The target is an archaeal small nuclear ribonucleoprotein.

Target sequence: MVDKPLDILNRAKGKNITIYLKDGRTITGILIAFDIHLNIGLEDAEIMQDKKKKIVPTMLVRGDNILYVEGIK

Starting antibody Fv, with heavy (HC) and light (LC) chains each numbered sequentially: VH: QVQLVQSGPEVKKPGASVKVSCKASGYTFTSYAISWVRQAPGQGLEWLGWINNGDGTTNYAQKFQGRVTMTTDTSTSTASMELRSLRSDDTAVYYCARLLKKPDVPRGYKIYYLLAPWGQGTLVTVSS VL: DIQMTQSPVSLSASVGDRVTITCRASQSIGKYLNWYQQKPGRAPKLLIYYASSLYTGGPSRFSGRGSETEFSLTISSLQPEDFATYYCQQGYSGSLTFGQGTKLEIK

Folding the sequences together gives this model.
């Protein structure tokens, strides 16, 4: 049950989420941390770069680049 | 650094059981699965199954269904695999490996699987 | 069960050679194909995933290509440390399967 907007992210901790960026790119990864500005910490984050997938062990995504987040499986 | 460290070698007689353990470090254990793969002497890789560390659900290879049990202890970040009713052809090196389940962003709904890293392996010898 | 068939079973090559190893799936698996390298007495190590993406820390002389049922791994200039056995593995199904392996030996 979600009572507050940030509860959506709290429920998704430890799970793969998909972050949709304002520039149209997407990032997936395990949600490990976030703050009220939607700066998001990911583990084993994946992004497409130069038509190849790239896995980054730890990634911080700045909240001001985020359009929306799809968190739940 | 992500690391999987396995228990030491085992020597067993036919009909016995063996339990191999795998201790994980350097990552969020409960967010992944542990897969088990074996390799008989001079042979290729054979998948036994995996266990989801978060909820304990398992997926066993059909060949080992009924003989294998996989478990985890989240308080110690340890996965274990037990193989029962051992036969001489179960002699192999048994590996644990971290299973990554990645959503395929271009496909949206498809999950794909890969194994990284692997443990150092545990030799299990079954002989009379 | 998705069967993975590698070719050749073994090959010999010299340092500096360009080598290609192939892998065929018994059904279409999209791009969900991984390659592992295993040196004698050592655990396998993930080298390529998603058919063509080099895993973190892998040498750039390794490249993968293919989709659906036909895949290949190419080493552009063979180094002494590349003599090993290579395995493909389908990551399409949660029930994983491996190719039988290709042993690359020094000539």
């Amino acid at each position: 049950m979600v009572d507050k907007p940030l509860d959506i992210l709290n429920r998704a901790k430890g799970k793969n989420i998909t972050i949709y960026l304002k520039d149209g790119r997407t990032i997936t990864g395990i949600l490990i941390a976030f703050d009220i500005h939607l700066n998001i910490g990911l583990e084993d984050a994946e992004i497409m770069q130069d038509k190849k997938k790239k896995i980054v062990p730890t990634m911080l995504v700045r909240g001001d680049n985020i359009l929306y987040v799809e968190g739940i499986k | 650094q992500v690391q999987l460290v396995q228990s030491g070698p085992e020597v067993k007689k036919p009909g016995a059981s063996v339990k191999v353990s795998c201790k994980a470090s350097g990552y969020t254990f409960t967010s992944y699965a542990i897969s088990w793969v074996r390799q008989a002497p001079g042979q290729g890789l054979e998948w036994l199954g995996w266990i989801n560390n978060g909820d304990g659900t398992t997926n066993y290879a059909q060949k080992f269904q009924g003989r294998v049990t996989m478990t985890t202890d989240t308080s110690t970040s340890t996965a274990s695999m037990e193989l029962r009713s051992l036969r001489s052809d179960d002699t192999a090196v048994y590996y644990c490996a971290r299973l990554l389940k990645k959503p395929d962003v271009p496909r949206g709904y498809k999950i794909y699987y890969l194994l990284a890293p692997w443990g150092q392996g545990t030799l299990v010898t079954v002989s009379s | 069960d998705i069967q993975m068939t590698q070719s050749p079973v073994s090959l010999s090559a010299s340092v500096g050679d360009r080598v290609t190893i192939t892998c065929r799936a018994s059904q279409s698996i999209g791009k969900y194909l991984n390659w592992y390298q295993q040196k004698p007495g050592r655990a396998p190590k993930l080298l390529i995933y998603y058919a063509s993406s080099l895993y973190t820390g892998g040498p750039s002389r390794f490249s993968g290509r293919g989709s659906e049922t036909e895949f290949s791994l190419t080493i552009s200039s063979l180094q002494p440390e590349d003599f090993a056995t290579y395995y493909c593995q389908q990551g399409y199904s949660g029930s994983l399967t491996f190719g039988q392996g290709t042993k690359l030996e020094i000539k």

All structures here are computer models, and every effect on binding is predicted from them rather than measured.

Q: What is the predicted verdict on HC K101R + V105F: tighter, looser, or the same binding?

A: Looser, so the starting design remains the running best. HC Lys101 makes a backbone hydrogen bond to target Asn16, and HC Val105 rests against target Thr26. The mutant cannot be placed reliably; the larger side chains may crowd these strands, but neither can be singled out.

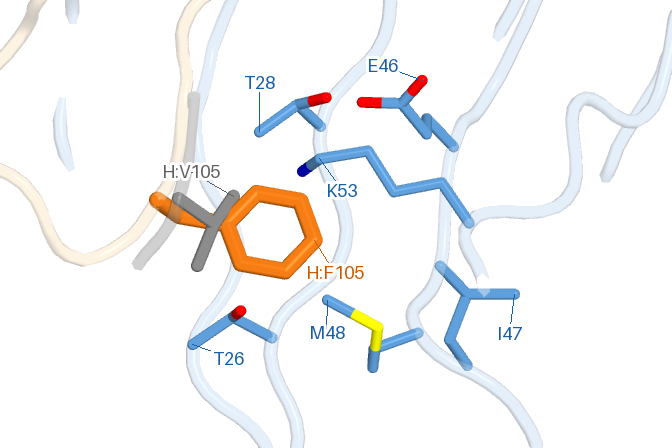
HC V105F near target Thr26 and Thr28, with the old side chain gray, the new one orange and target residues blue. Here and below, any dashes link polar atoms that lie close in one sampled model; the text goes by what most predictions agree on, which may be fewer bonds.

Q: Is HC Y27F + LC S52T predicted to strengthen binding?

A: No, it stays about the same, and neither substitution is kept. Before and after, HC position 27 only grazes target Glu43 and LC position 52 only grazes target Lys52.

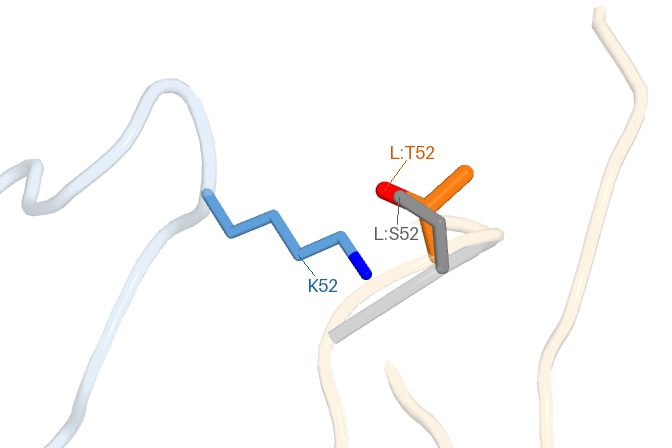
LC S52T beside target Lys52.

Q: How should HC P103L compare with the running best?

A: It probably underperforms. HC Pro103 sits against target Thr28, whereas the leucine mutant has no dependable binding geometry. Proline's compact ring may both fit this surface and brace CDR-H3.

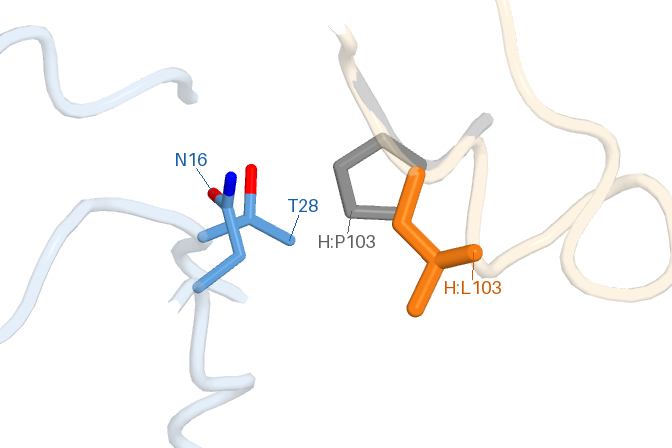
HC P103L, laid onto the earlier pose, near target Asn16 and Thr28.

Q: For HC D104E + P106L + LC Y50N + S52D, which way does predicted binding move?

A: Downward. HC Asp104 forms a salt bridge with target Lys53, LC Tyr50 lies against that lysine, and HC Pro106 brushes it. LC Ser52 skims target Lys52. The mutant's placement is uncertain, perhaps because so much changes around one lysine.

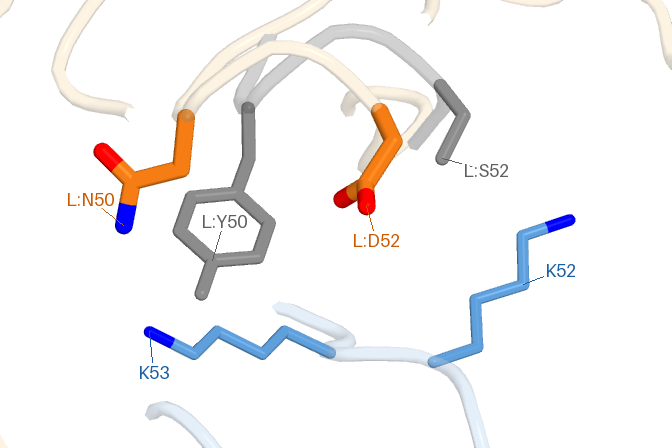
LC Y50N + S52D near target Lys52 and Lys53.

Q: How does LC Y49F alter modelled recognition of the target?

A: Recognition improves greatly, making this the running best. The framework tyrosine lies against target Lys53 and Ile55 and hydrogen-bonds to their backbone. Phenylalanine keeps the packing without those bonds. The hydroxyl may cost more to strip of water than its bonds repay, or may keep the ring from settling.

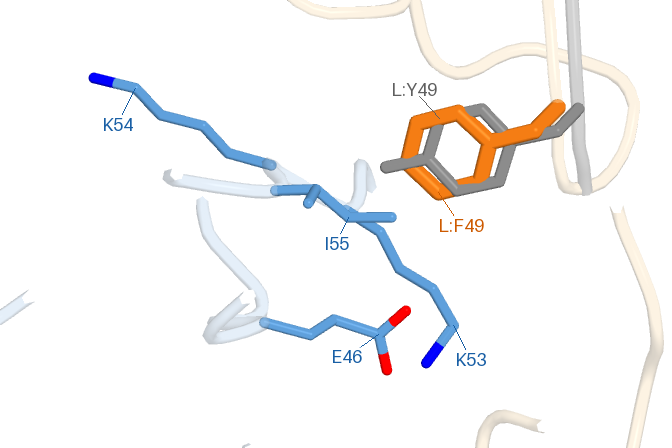
LC Y49F near target Lys53, Lys54 and Ile55.

Q: After HC D55N + LC S52D, is the antibody expected to bind more or less avidly?

A: More avidly, it seems, and both are carried forward. HC position 55 has no lasting target contact in either form. LC Asp52 still only skirts target Lys52, though their opposite charges may help. Elsewhere, LC Phe49 gains contact with target Lys54, and LC Thr56 with target Pro57. Neither substitution can take sole credit.

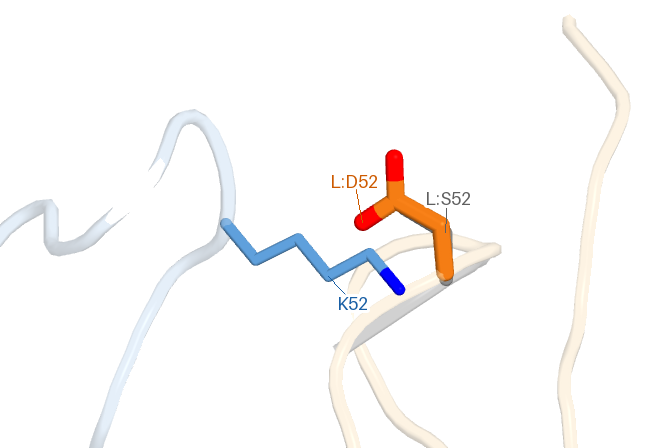
LC S52D beside target Lys52.

Q: Does HC T57N leave predicted binding tighter, looser, or the same?

A: About the same, so the running best stands. Neither threonine nor asparagine engages the target consistently from this CDR-H2 position.

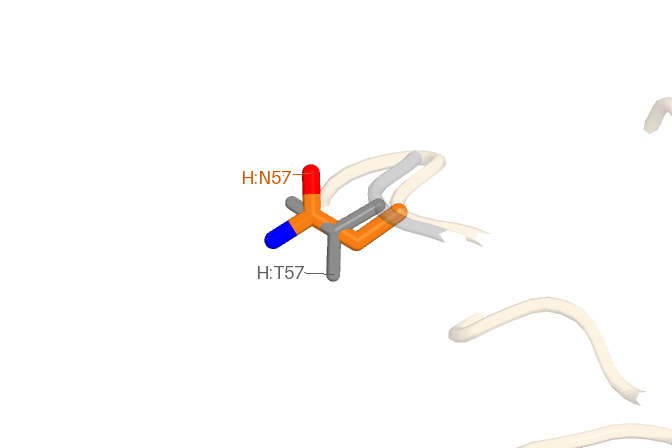
HC T57N, with no target residue close enough to draw.

Q: Should HC L100Y + Y109D + LC F49Y + G91A strengthen binding?

A: No, predicted binding gets much weaker. In the running best, HC Leu100 meets target Asp44, HC Tyr109 hydrogen-bonds to target Tyr20 and Glu70, and LC Phe49 covers target Lys53 through Ile55. LC Gly91 makes no regular contact. No trustworthy complex emerges for the mutant. Restoring LC Tyr49 is one suspect, but the other substitutions could contribute.

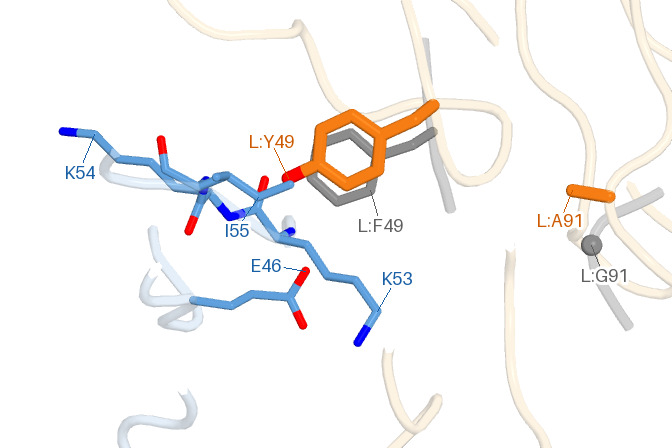
LC F49Y + G91A, with target Lys53, Lys54 and Ile55.

Q: How does HC T57N + P106G + Y109G + LC K31S compare with the running best in the models?

A: It probably outperforms it, and becomes the new running best. HC Gly109 gives up the tyrosine's hydrogen bonds to target Tyr20 and Glu70, and the other positions have no persistent contact before or after. The contacts do not explain the gain. Glycines might let CDR-H3 relax, but the credit belongs to the set.

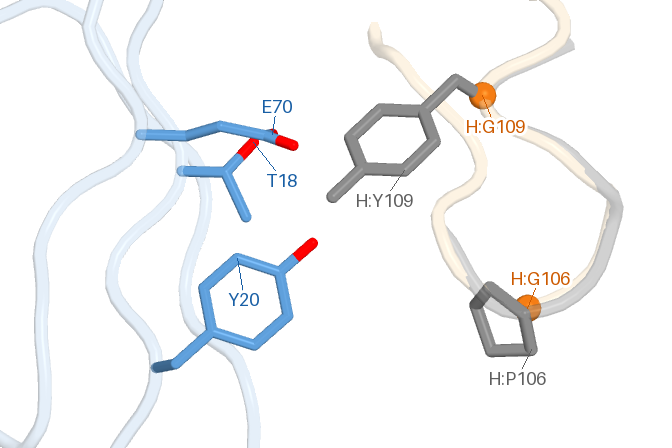
HC Y109G + P106G, with target Thr18, Tyr20 and Glu70.

Q: In which direction does LC S53R + Y55R shift predicted binding?

A: Sharply downward. LC Ser53 touches target Lys53 and hydrogen-bonds to its backbone, while LC Tyr55 leans on target Ile55. The mutant finds no convincing position. Bulky, positive arginines plausibly suit this lysine-rich strand poorly.

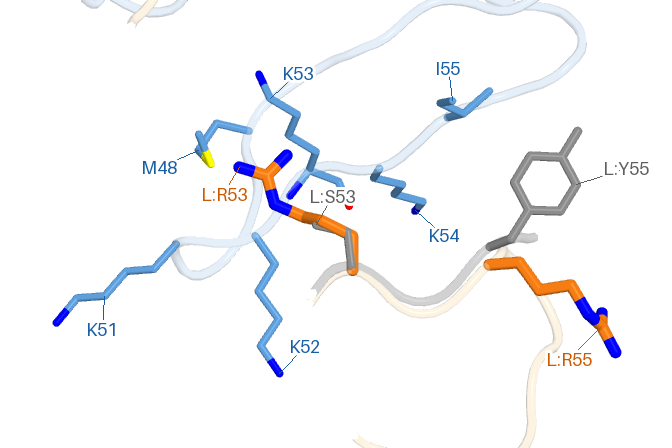
LC S53R + Y55R, laid onto the earlier pose, near target Lys51 through Ile55.

Q: What does HC T28K do to predicted recognition?

A: Recognition is essentially unchanged, and threonine stays. Lysine keeps the backbone hydrogen bond to target Glu43, loses threonine's side-chain bond to it, and reaches target Gly14 and Ile32. The trade appears even.

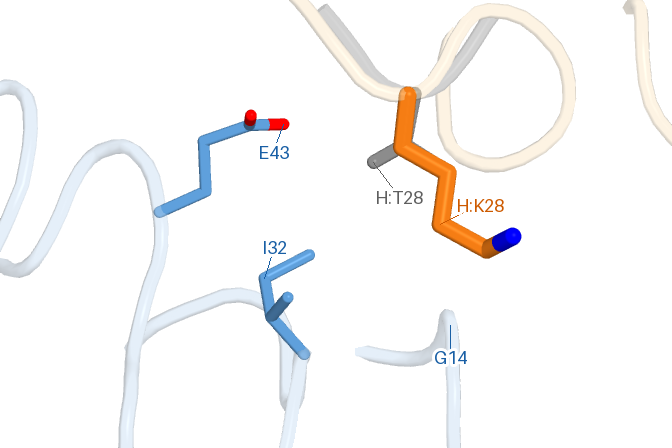
HC T28K near target Gly14, Ile32 and Glu43.

Q: With HC K102Y + LC Y50R, is modelled binding more or less avid?

A: Less avid, it seems. HC Tyr102 retains lysine's hydrogen bond to the backbone of target Asp44 and its contact with target Glu46, and adds target Ile55. LC Arg50 still touches target Lys53 and gains a salt bridge to Glu46, but brings positive charge close to that lysine. Meanwhile, HC Asp104 loses its salt bridge to Lys53, and HC Tyr112 its hydrogen bond to Glu46. The new contacts apparently fail to repay these costs.

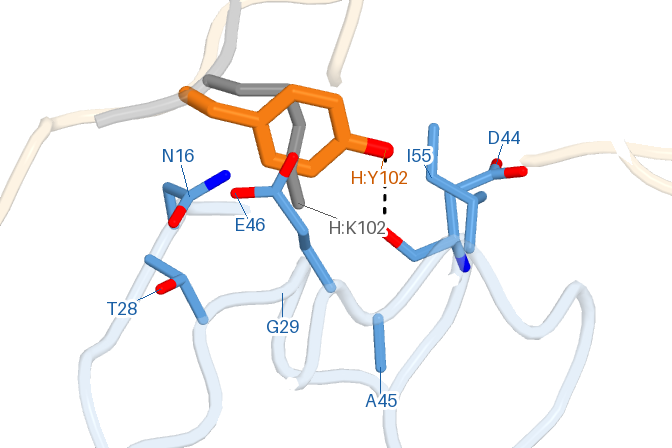
HC K102Y near target Asp44, Glu46 and Ile55.

Q: Is HC L100N + LC F49V predicted to bind tighter, looser, or the same?

A: Much looser. HC Asn100 hardly reaches target Asp44, which leucine presses against. LC Val49 retains only a glancing contact with target Ile55, where phenylalanine spans Lys53 through Ile55. Both sites lose packing, which likely explains the drop.

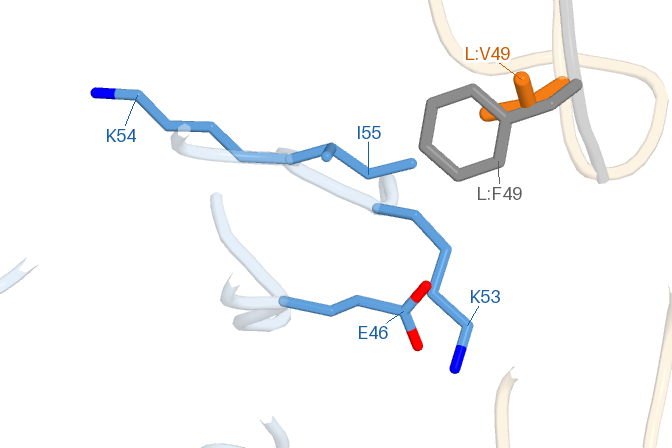
LC F49V near target Lys53, Lys54 and Ile55.

Q: Does HC Y27N strengthen binding in the models?

A: No, it gets far weaker. The tyrosine's faint contact with target Glu43 disappears, and its neighbours suffer: HC Thr28 and Tyr32 each lose a hydrogen bond to Glu43, and Tyr32 leaves target Ile30. HC Gln1 newly meets target Pro57. Since phenylalanine was tolerated earlier, an aromatic ring here probably supports the shape of CDR-H1.

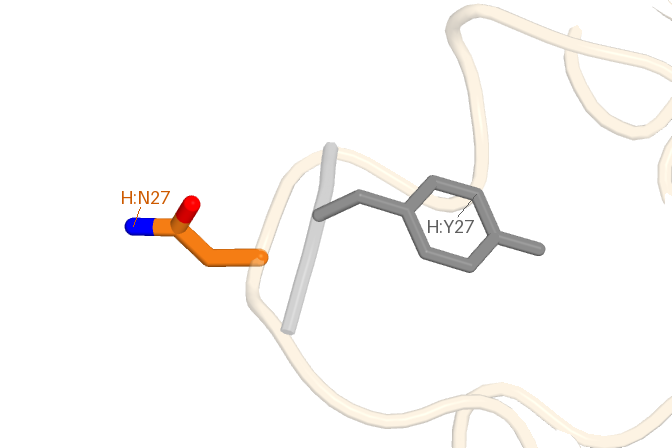
HC Y27N, with the old binder laid onto the new pose and no target residue close enough to draw.

Q: How is HC K102L + LC G30R expected to fare against the running best?

A: It probably underperforms by a wide margin. HC Leu102 loses the hydrogen bond to the backbone of target Asp44 and only brushes target Glu46 and Ile55. HC Lys101 also loses its backbone bond to target Asn16. LC position 30 stays out of regular contact, so the HC substitution is the likelier cause, though it is not tested alone.

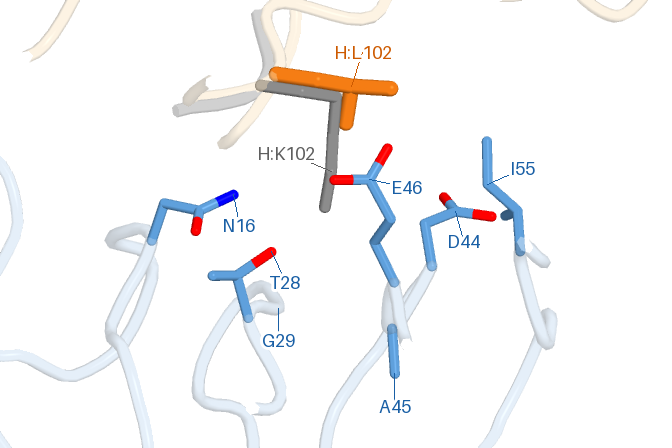
HC K102L near target Asn16, Asp44, Glu46 and Ile55.

Q: For LC F49Y, what is the direction of any predicted change in binding?

A: Steeply downward. Tyrosine hydrogen-bonds to the backbone of target Lys54 and Ile55 and still lies against Lys53 and Ile55, but loses phenylalanine's packing with Lys54. This reversal supports the idea that a plain ring suits the site better, despite making fewer hydrogen bonds.

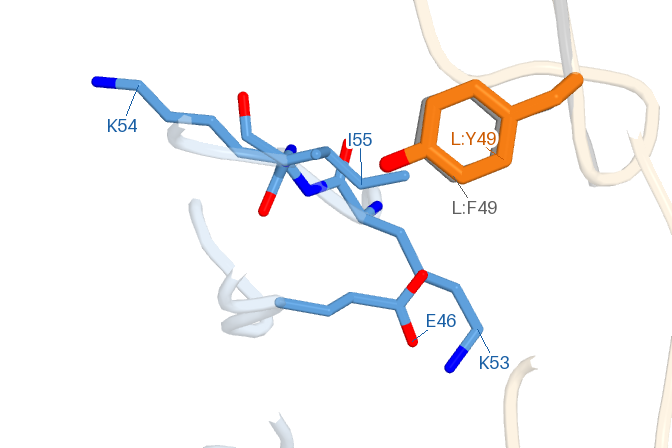
LC F49Y near target Lys53, Lys54 and Ile55.

Q: How does HC K102L + P103S + G108D + G109D alter recognition in the models?

A: Recognition worsens greatly, and the mutant's placement is unresolved. It replaces HC Lys102, which engages target Asp44 and Glu46, and HC Pro103, which rests on target Asn16 and Thr28. The glycines have no stable contacts, but aspartates could restrict the loop or add unhelpful charge. These effects cannot be separated.

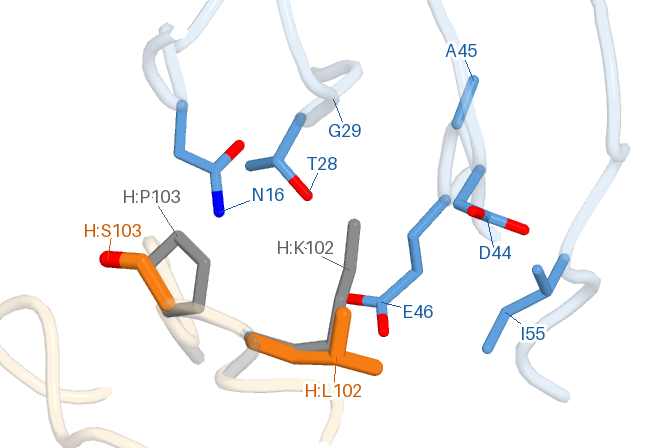
HC K102L + P103S, laid onto the earlier pose, near target Asn16, Thr28, Asp44 and Glu46.

Q: After LC Y50Q, should the antibody bind more or less avidly?

A: Less avidly, the models suggest. Glutamine stays against target Lys53 and adds a hydrogen bond to it, while LC Asp52 settles against target Lys52. These gains do not explain the decline. Tyrosine's broad ring may simply be a better partner for the long lysine side chain.

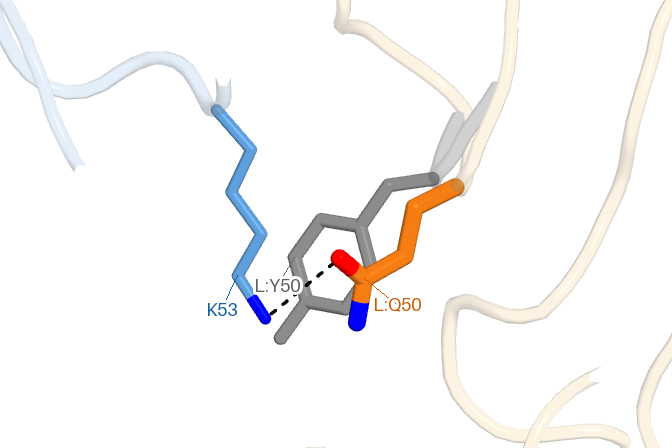
LC Y50Q beside target Lys53.

The best design overall carries HC D55N + T57N + P106G + Y109G and LC K31S + Y49F + S52D. It is predicted to bind far better than the starting design, with a confidently modelled interface.

Final sequence: VH: QVQLVQSGPEVKKPGASVKVSCKASGYTFTSYAISWVRQAPGQGLEWLGWINNGNGNTNYAQKFQGRVTMTTDTSTSTASMELRSLRSDDTAVYYCARLLKKPDVGRGGKIYYLLAPWGQGTLVTVSS VL: DIQMTQSPVSLSASVGDRVTITCRASQSIGSYLNWYQQKPGRAPKLLIFYADSLYTGGPSRFSGRGSETEFSLTISSLQPEDFATYYCQQGYSGSLTFGQGTKLEIK

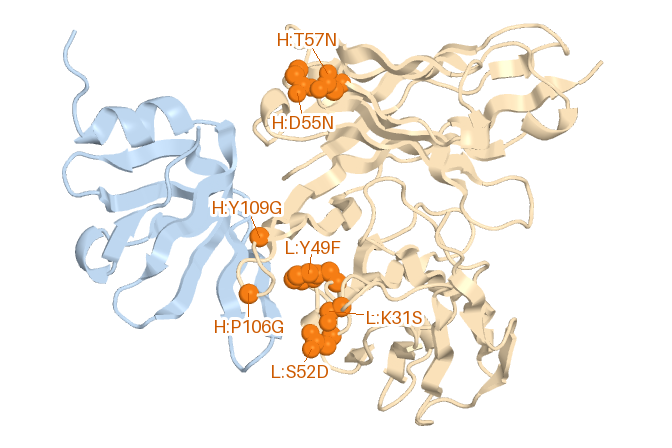
The final complex, with the target pale blue, the antibody pale orange and side chains that differ from the start as orange spheres.

Along target Lys53 through Ile55, the predictions favor aromatic packing, above all from phenylalanine at LC 49, with tyrosines at LC 50 and 55. Small polar LC Ser53 and Thr56 bond to that strand's backbone, and HC Asp104 supplies an opposite charge for Lys53.

Around target Glu43, Asp44 and Glu46, the favored design offers hydrogen bonds from HC Thr28, Tyr32, Lys102 and Tyr112, a salt bridge from HC Arg98, and packing from HC Leu100. Beside this acidic patch, HC Ser31 bonds to target Gly14, HC Lys101 to target Asn16, and compact HC Pro103 fits against target Thr28. HC 27 appears to need an aromatic ring, whereas HC 28 tolerates lysine and the HC Tyr109 contacts seem dispensable.

The predictions argue against a hydroxyl on the LC 49 ring, leucine at HC 103, and trading the rings at HC 27 or LC 50 for amides. More tentatively, since these come from combined substitutions, they disfavor arginines near the target's lysine-rich strand, smaller side chains at HC 100 and LC 49, and replacing HC Lys102.